Mutations at the interface of a nanobody designed against a Rhizobium DUF1476 domain-containing protein

Target, the Rhizobium DUF1476 domain-containing protein: MGIIDEREEALEKEYIMKLERSFHIRARRDRMLARWAAELIGRNDFDVYFDEVISAGLLTSGDEKVFKKVLSDLQYADLAIDAQTVREKMEQLLLEAVRSLDEAG

Starting nanobody (VHH): EVQLVESGGRLVRTGGSLRLSCAASGSTSSIFLMGWFRQAPGKEREVVALILRISGKAWHADFVKGRFTISRDNAKNTVYLQMNSLKPEDTAVYYCAALDALAERLYWGQGTQVTVSS

The site was mostly helical. The binder's framework lay against target Tyr15, Ile16 and Leu19, and CDR3 ran along the stretch from Glu20 to Arg31. CDR1 covered hydrophobic target residues Phe23, Phe50, Ile54 and Leu58, while CDR2 met the segment from Asp47 to Leu59. Numbering is sequential along each chain and follows no antibody scheme.

All structures and binding effects here came from computation rather than measurement. Each mutant was built on and compared with the baseline, the best design up to that point.

1. The F32L+L33Y+K57E+W59Y mutant was predicted to engage the target less strongly than the starting design did. In the baseline, binder Phe32 packed against target Phe50, Asp51 and Ile54, and binder Leu33 against target Phe23 and Leu58. Binder Trp59 hydrogen-bonded to the backbone of target Ser55, a residue that binder Lys57 only grazed. The mutant could not be placed reliably, so its contacts were unknown, and it was discarded.

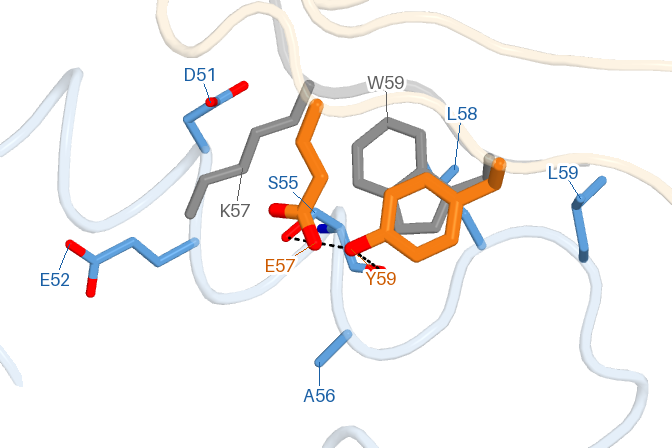
W59Y and K57E, with old side chains in gray, new ones in orange, and target residues including Ser55, Leu58 and Leu59 in blue. Each close-up shows one of several predicted models, with close polar atoms joined by dashes; the text counts only contacts that most of the models share.

2. Given L52R+I54F, binding was expected to diminish. Binder Leu52 had rested on target Asp51, Ile54 and Ser55, and binder Ile54 on target Asp47. Arginine might in principle pair with a nearby aspartate, but no dependable pose emerged to support that. The aliphatic residues were retained.

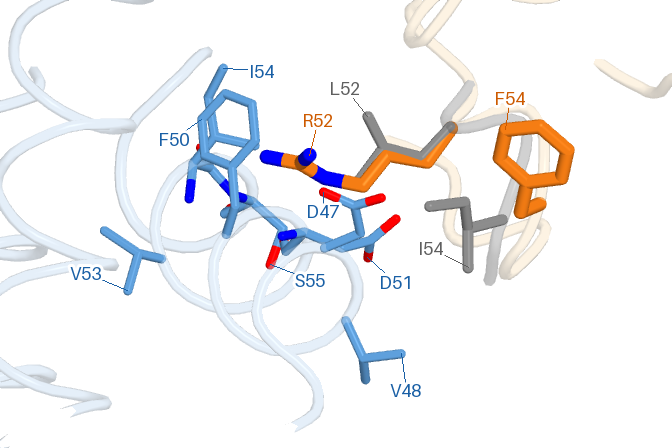
L52R and I54F laid onto the baseline pose, near target Asp47, Asp51, Ile54 and Ser55.

3. Engineered into the baseline, R53G+A101L loosened predicted binding. Binder Arg53 had no steady target contact, and binder Ala101 hydrogen-bonded through its backbone to target Arg31. The mutant's placement was uncertain, and these contacts did not explain the loss. Neither mutation was kept.

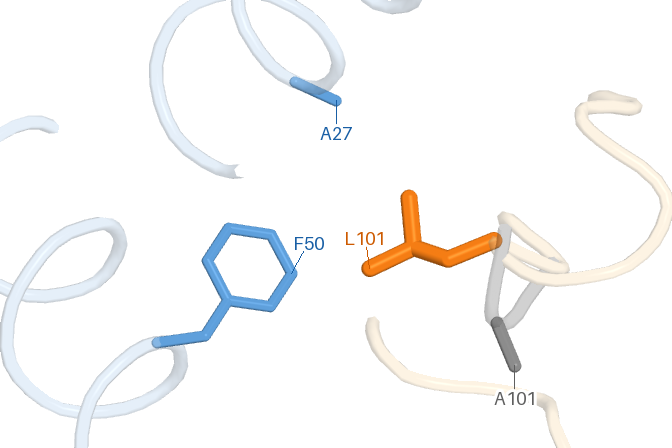
A101L beside target Ala27 and Phe50.

4. The F32L+L33G mutant was modelled as engaging the target less strongly than the baseline did. Both mutations shrank CDR1 side chains that had covered target Phe23, Phe50, Ile54 and Leu58. Reduced hydrophobic coverage was a plausible cause, although no reliable complex showed it. The starting design remained the baseline.

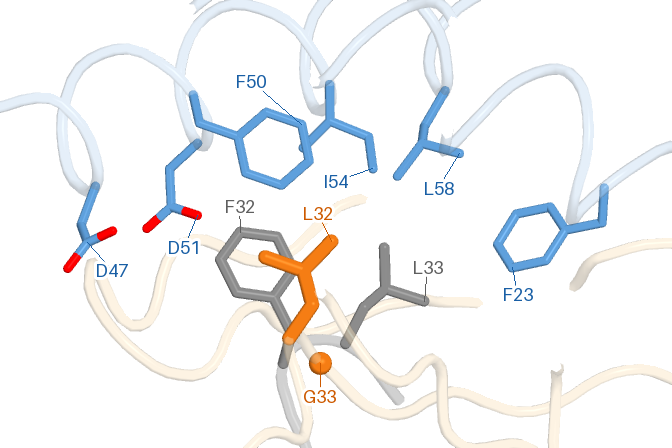
F32L and L33G among target Phe23, Phe50, Ile54 and Leu58.

5. With S55Y+W59N+A103R+L106Y, binding was expected to decline. The mutations replaced binder Ser55, which hydrogen-bonded to target Asp51, and removed the binder's indole ring from target Leu59. They also introduced a positive charge near target Arg28 and a larger side chain near target Glu20 and Phe23. The mutant lacked a settled pose and was dropped.

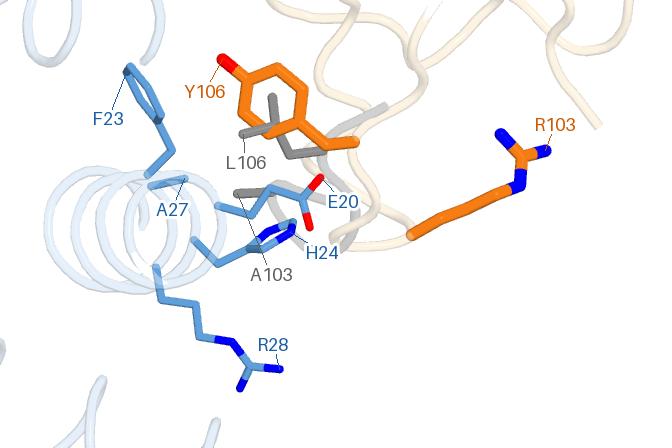
L106Y and A103R along target Glu20, Phe23, His24, Ala27 and Arg28.

6. Introduced into the baseline, F32Y+E104L tightened predicted binding. Binder Tyr32 kept an aromatic ring on target Phe50 and Ile54 and touched Ala27 in place of Asp51. Binder Glu104 had only skimmed target His24 and Arg28, whereas Leu104 made a backbone hydrogen bond to the former and packed against the latter, whose long side chain offers nonpolar surface. Binder Lys57 gained a hydrogen bond to target Ser55, while binder Ala101 lost its bond to target Arg31. Both mutations entered the baseline, their separate contributions unresolved.

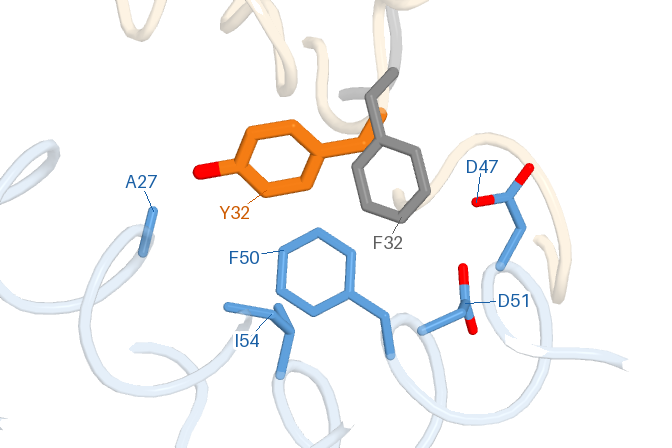
F32Y near target Ala27, Phe50, Asp51 and Ile54.

7. The L104K+L106A mutant was predicted to engage the target more strongly than the new baseline did. Binder Lys104 kept the backbone bond to target His24 but packed against Gly105 instead of Arg28. Binder Ala106 preserved the leucine's contacts with target Glu20 and His24 and added a backbone hydrogen bond to Glu20, perhaps because a small side chain let the loop approach. Binder Leu33 regained packing with target Phe23. The pair was carried forward.

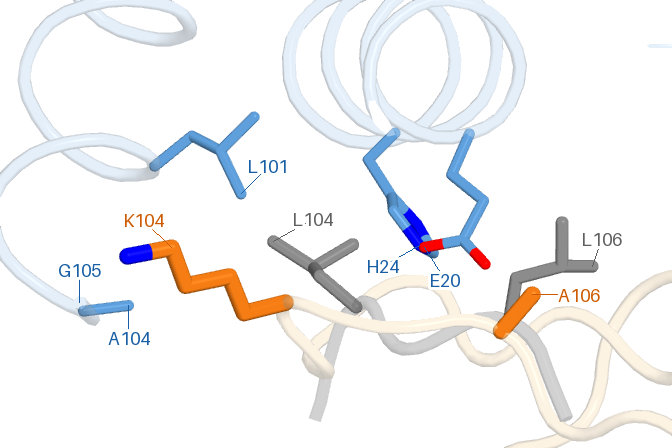
L104K and L106A near target Glu20, His24 and Gly105, with the old binder laid onto the new pose.

8. Given L52F+I54F+L99Y+R105S, binding was expected to diminish greatly. Binder Leu52 and Ile54 had fitted around target Asp51, binder Leu99 lay on target Phe23, and binder Arg105 made only marginal contact. The aromatic replacements may have been too bulky together, but no trustworthy pose was obtained. The baseline stood.

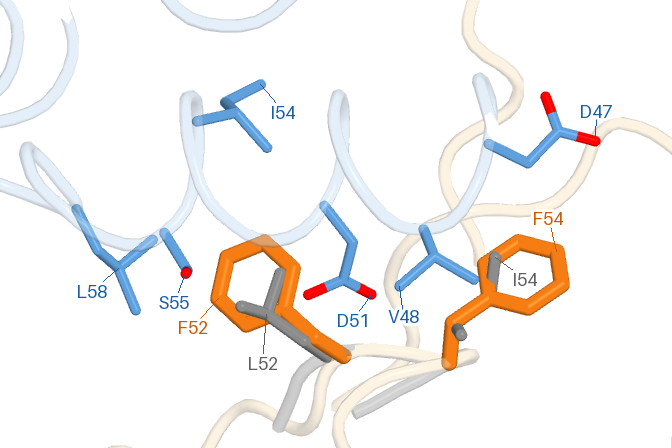
L52F and I54F near target Asp47, Val48, Asp51 and Ile54.

9. Built into the baseline, Y32L+K57E+A103D+A106S sharply loosened predicted binding. It removed the binder's ring from target Ala27, Phe50 and Ile54 and made the side chain at target Glu20 polar. The new carboxylates replaced binder Lys57 and Ala103, which had scarcely touched the target. The binding mode was unresolved, and the mutant was set aside.

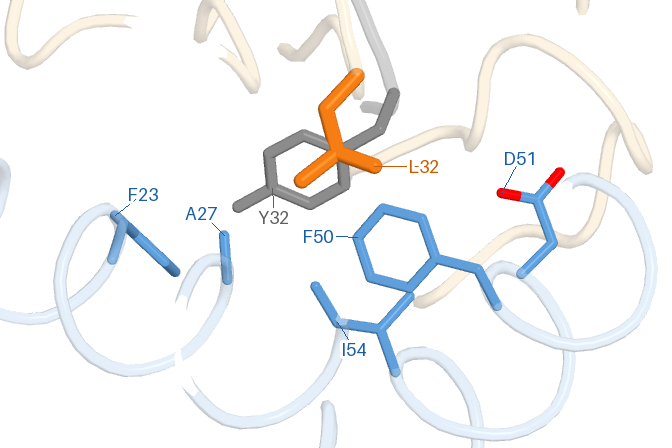
Y32L facing target Ala27, Phe50 and Ile54.

10. The Y32L+L52K+I54R+A103W mutant was computed to engage the target far less strongly than the baseline did. Besides losing the Tyr32 ring and enlarging the peripheral Ala103, the binder exchanged its CDR2 packing residues for cations. Target Asp47 and Asp51 lay nearby, but any attraction apparently failed to compensate. No reliable pose resulted, and nothing was kept.

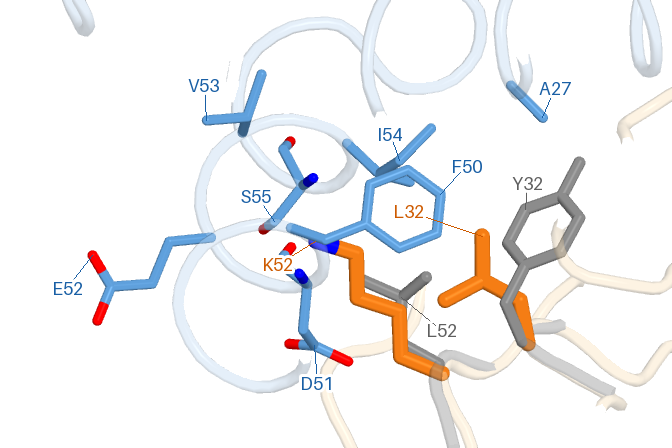
L52K and Y32L laid onto the baseline pose, near target Ala27, Phe50, Asp51 and Ile54.

11. With W59L+R105L, weaker binding was expected. Binder Leu59 still touched target Leu58 and Leu59, though with a smaller surface than tryptophan offered. Binder Leu105 and Asp100 gained backbone hydrogen bonds to target His24, while binder Leu52 lost its packing against target Ile54. Reduced nonpolar contact may have outweighed the added bonds, and the baseline was retained.

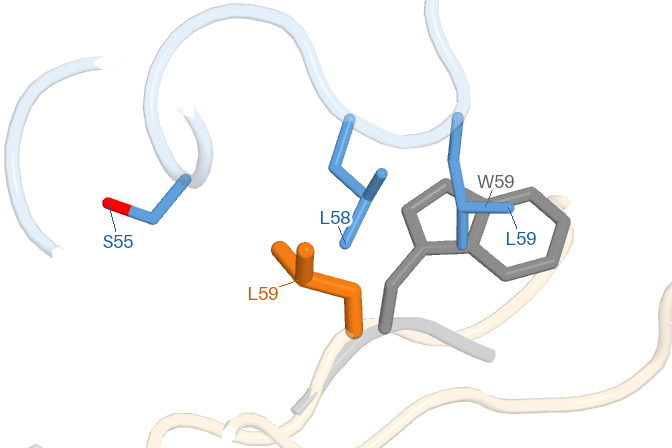
W59L beside target Ser55, Leu58 and Leu59.

12. Engineered into the baseline, Y32R+L33I greatly loosened modelled binding. Binder Tyr32 had occupied a nonpolar patch of target Ala27, Phe50 and Ile54, where a charge would probably be costly to bury. L33I altered the branching of the side chain on target Phe23. The mutant could not be positioned with confidence and was discarded.

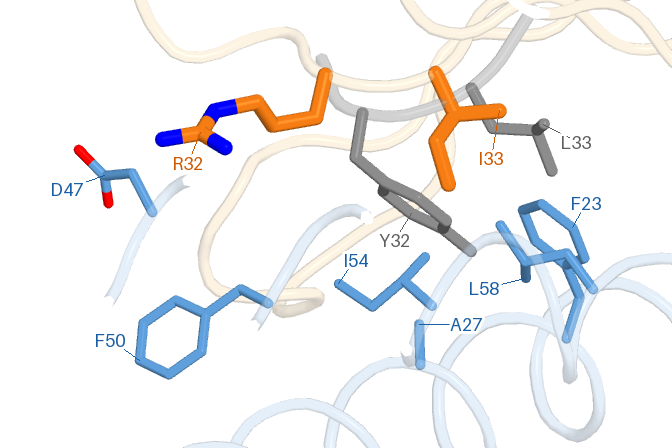
Y32R and L33I among target Phe23, Ala27, Phe50 and Ile54.

13. The I54H+S55G mutant was predicted to engage the target much less strongly than the baseline did. Binder Ile54 had packed against target Asp47, Val48 and Asp51. That last aspartate also accepted hydrogen bonds from the backbone of binder Ile54 and Ser55 and from the serine hydroxyl. Removing the hydroxyl and the aliphatic packing may have undone this arrangement, although the new pose was uncertain. Neither mutation was adopted.

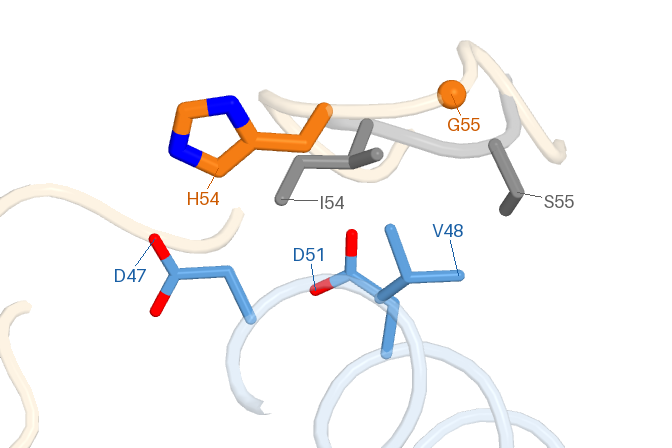
I54H and S55G near target Asp47, Val48 and Asp51.

14. Given Y32L+I54N+K57N+R105Y, binding was expected to fall steeply. Binder Lys57 and Arg105 had been peripheral, whereas binder Tyr32 and Ile54 packed around target Phe50 and Asp51, respectively. The changes to the packed residues were thus the likelier causes, but no dependable structure tested this. The baseline was unchanged.

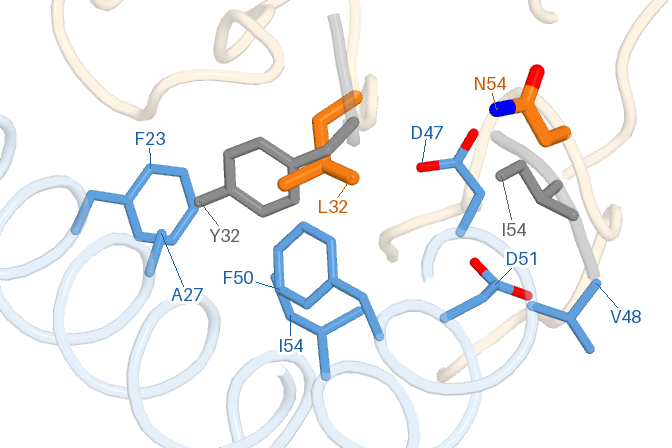
Y32L and I54N near target Ala27, Asp47, Phe50 and Asp51.

15. Introduced into the baseline, R105M+A106T loosened predicted binding. Binder Met105, like the arginine, hardly touched the target. Binder Thr106 still packed against target Glu20 and hydrogen-bonded to His24, but the alanine's backbone bonds to those residues were gone, possibly because a branched side chain displaced the loop. Binder Trp108 also lost contact with target Ile16. The pair was not kept.

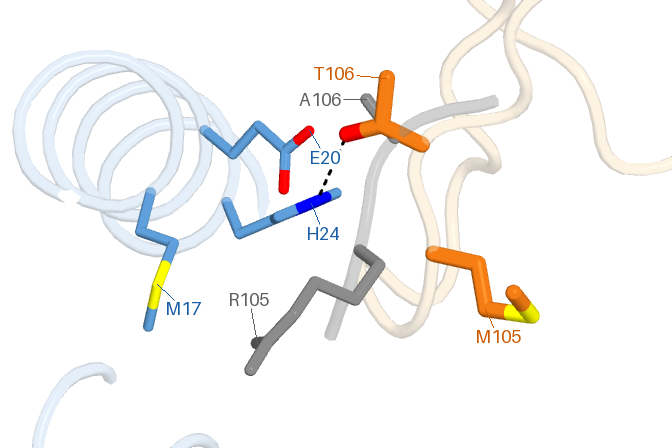
A106T and R105M beside target Met17, Glu20 and His24.

16. The L52F+I54F+A103N+R105S mutant was modelled as engaging the target far less strongly than the baseline did. It again placed phenylalanines near target Asp51, while its other mutations affected binder residues with only glancing contact. Like mutant 8, it had no well-defined pose and was dropped. Because binder Leu99 was intact here, a large predicted loss did not require L99Y.

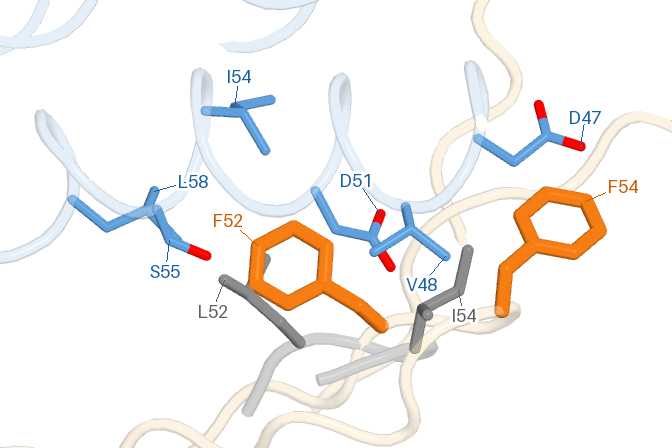
L52F and I54F alongside target Asp47, Asp51, Ser55 and Leu58.

17. With K104I+A106N, greatly diminished binding was expected. Binder Ile104 kept the backbone bond to target His24 and packed against target Ala104 instead of Gly105. Binder Asn106, however, only brushed target Glu20, Phe23 and His24, suggesting a poorer fit than alanine. Binder framework residues Val47 and Trp108 also lost contact with target Leu59 and Ile16, respectively. The baseline stood.

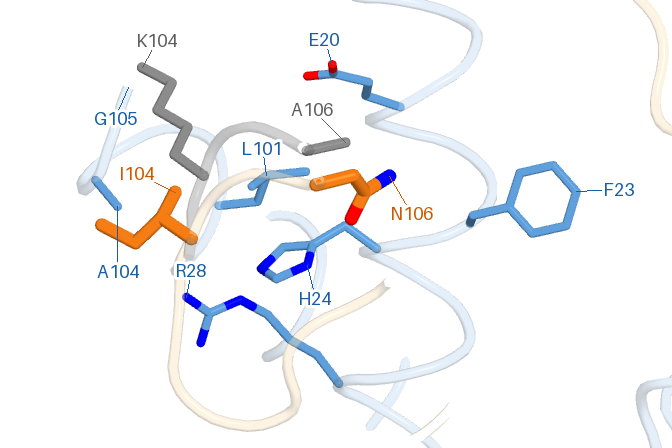
K104I and A106N near target Glu20, His24, Ala104 and Gly105.

18. Engineered into the baseline, S30G+I31T+L99F+K104L tightened predicted binding. Binder Phe99 took over the leucine's contact with target Phe23, bringing aromatic rings together. Binder Leu104 kept the backbone bond to target His24 and packed against Arg28 and Leu101 rather than Gly105, plausibly burying more nonpolar surface. Binder Leu102 gained contact with target Arg31, while binder Ala106 lost its bond to target His24. Binder positions 30 and 31 had no steady contact before or after. All four mutations were kept, and none could be credited alone.

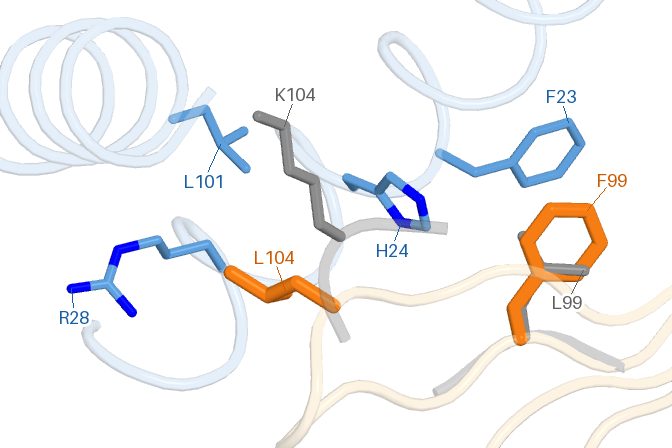
K104L and L99F near target Phe23, His24, Arg28 and Leu101, with the old binder laid onto the new pose.

Mutant 18 was the best design overall, differing from the start by S30G+I31T+F32Y+L99F+E104L+L106A. Its interface was modelled with confidence, and its predicted binding was far better than that of the starting design.

Final nanobody: EVQLVESGGRLVRTGGSLRLSCAASGSTSGTYLMGWFRQAPGKEREVVALILRISGKAWHADFVKGRFTISRDNAKNTVYLQMNSLKPEDTAVYYCAAFDALALRAYWGQGTQVTVSS

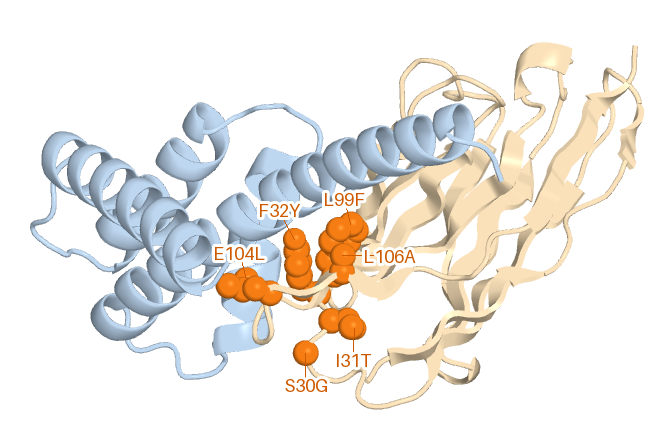
The whole final complex, with the target in pale blue, the binder in pale orange and side chains that differ from the start as orange spheres.

The predictions favored a binder that covered the target's hydrophobic surface with aromatic and aliphatic side chains. Binder Tyr32 lay on target Ala27, Phe50 and Ile54; binder Leu33, Phe37, Leu50 and Phe99 surrounded target Phe23; and binder Trp59 covered target Leu58 and Leu59. In CDR2, they favored aliphatic Leu52 and Ile54 with a small hydrogen-bond donor, Ser55, all arranged around target Asp51.

In CDR3, they favored a small residue, alanine, at binder position 106 against target Glu20, and a backbone hydrogen bond from binder position 104 to target His24. Both leucine and lysine at 104 appeared in improved designs, with leucine also reaching target Arg28 and Leu101 in the final one. The framework, never mutated, completed the interface: binder Gln39 and Arg45 made polar contacts with target Glu12, and binder Trp108 packed against target Ile16 and Leu19.

The predictions disfavored mutants that lost the ring at binder position 32, replaced Leu33, Ser55 or Trp59, put aromatic, polar or charged residues at 52 or 54, or enlarged Ala106. Adding positive charge near the target's aspartates at the expense of packing was also disfavored. Because every mutant carried several mutations, these position-by-position preferences remained inferences.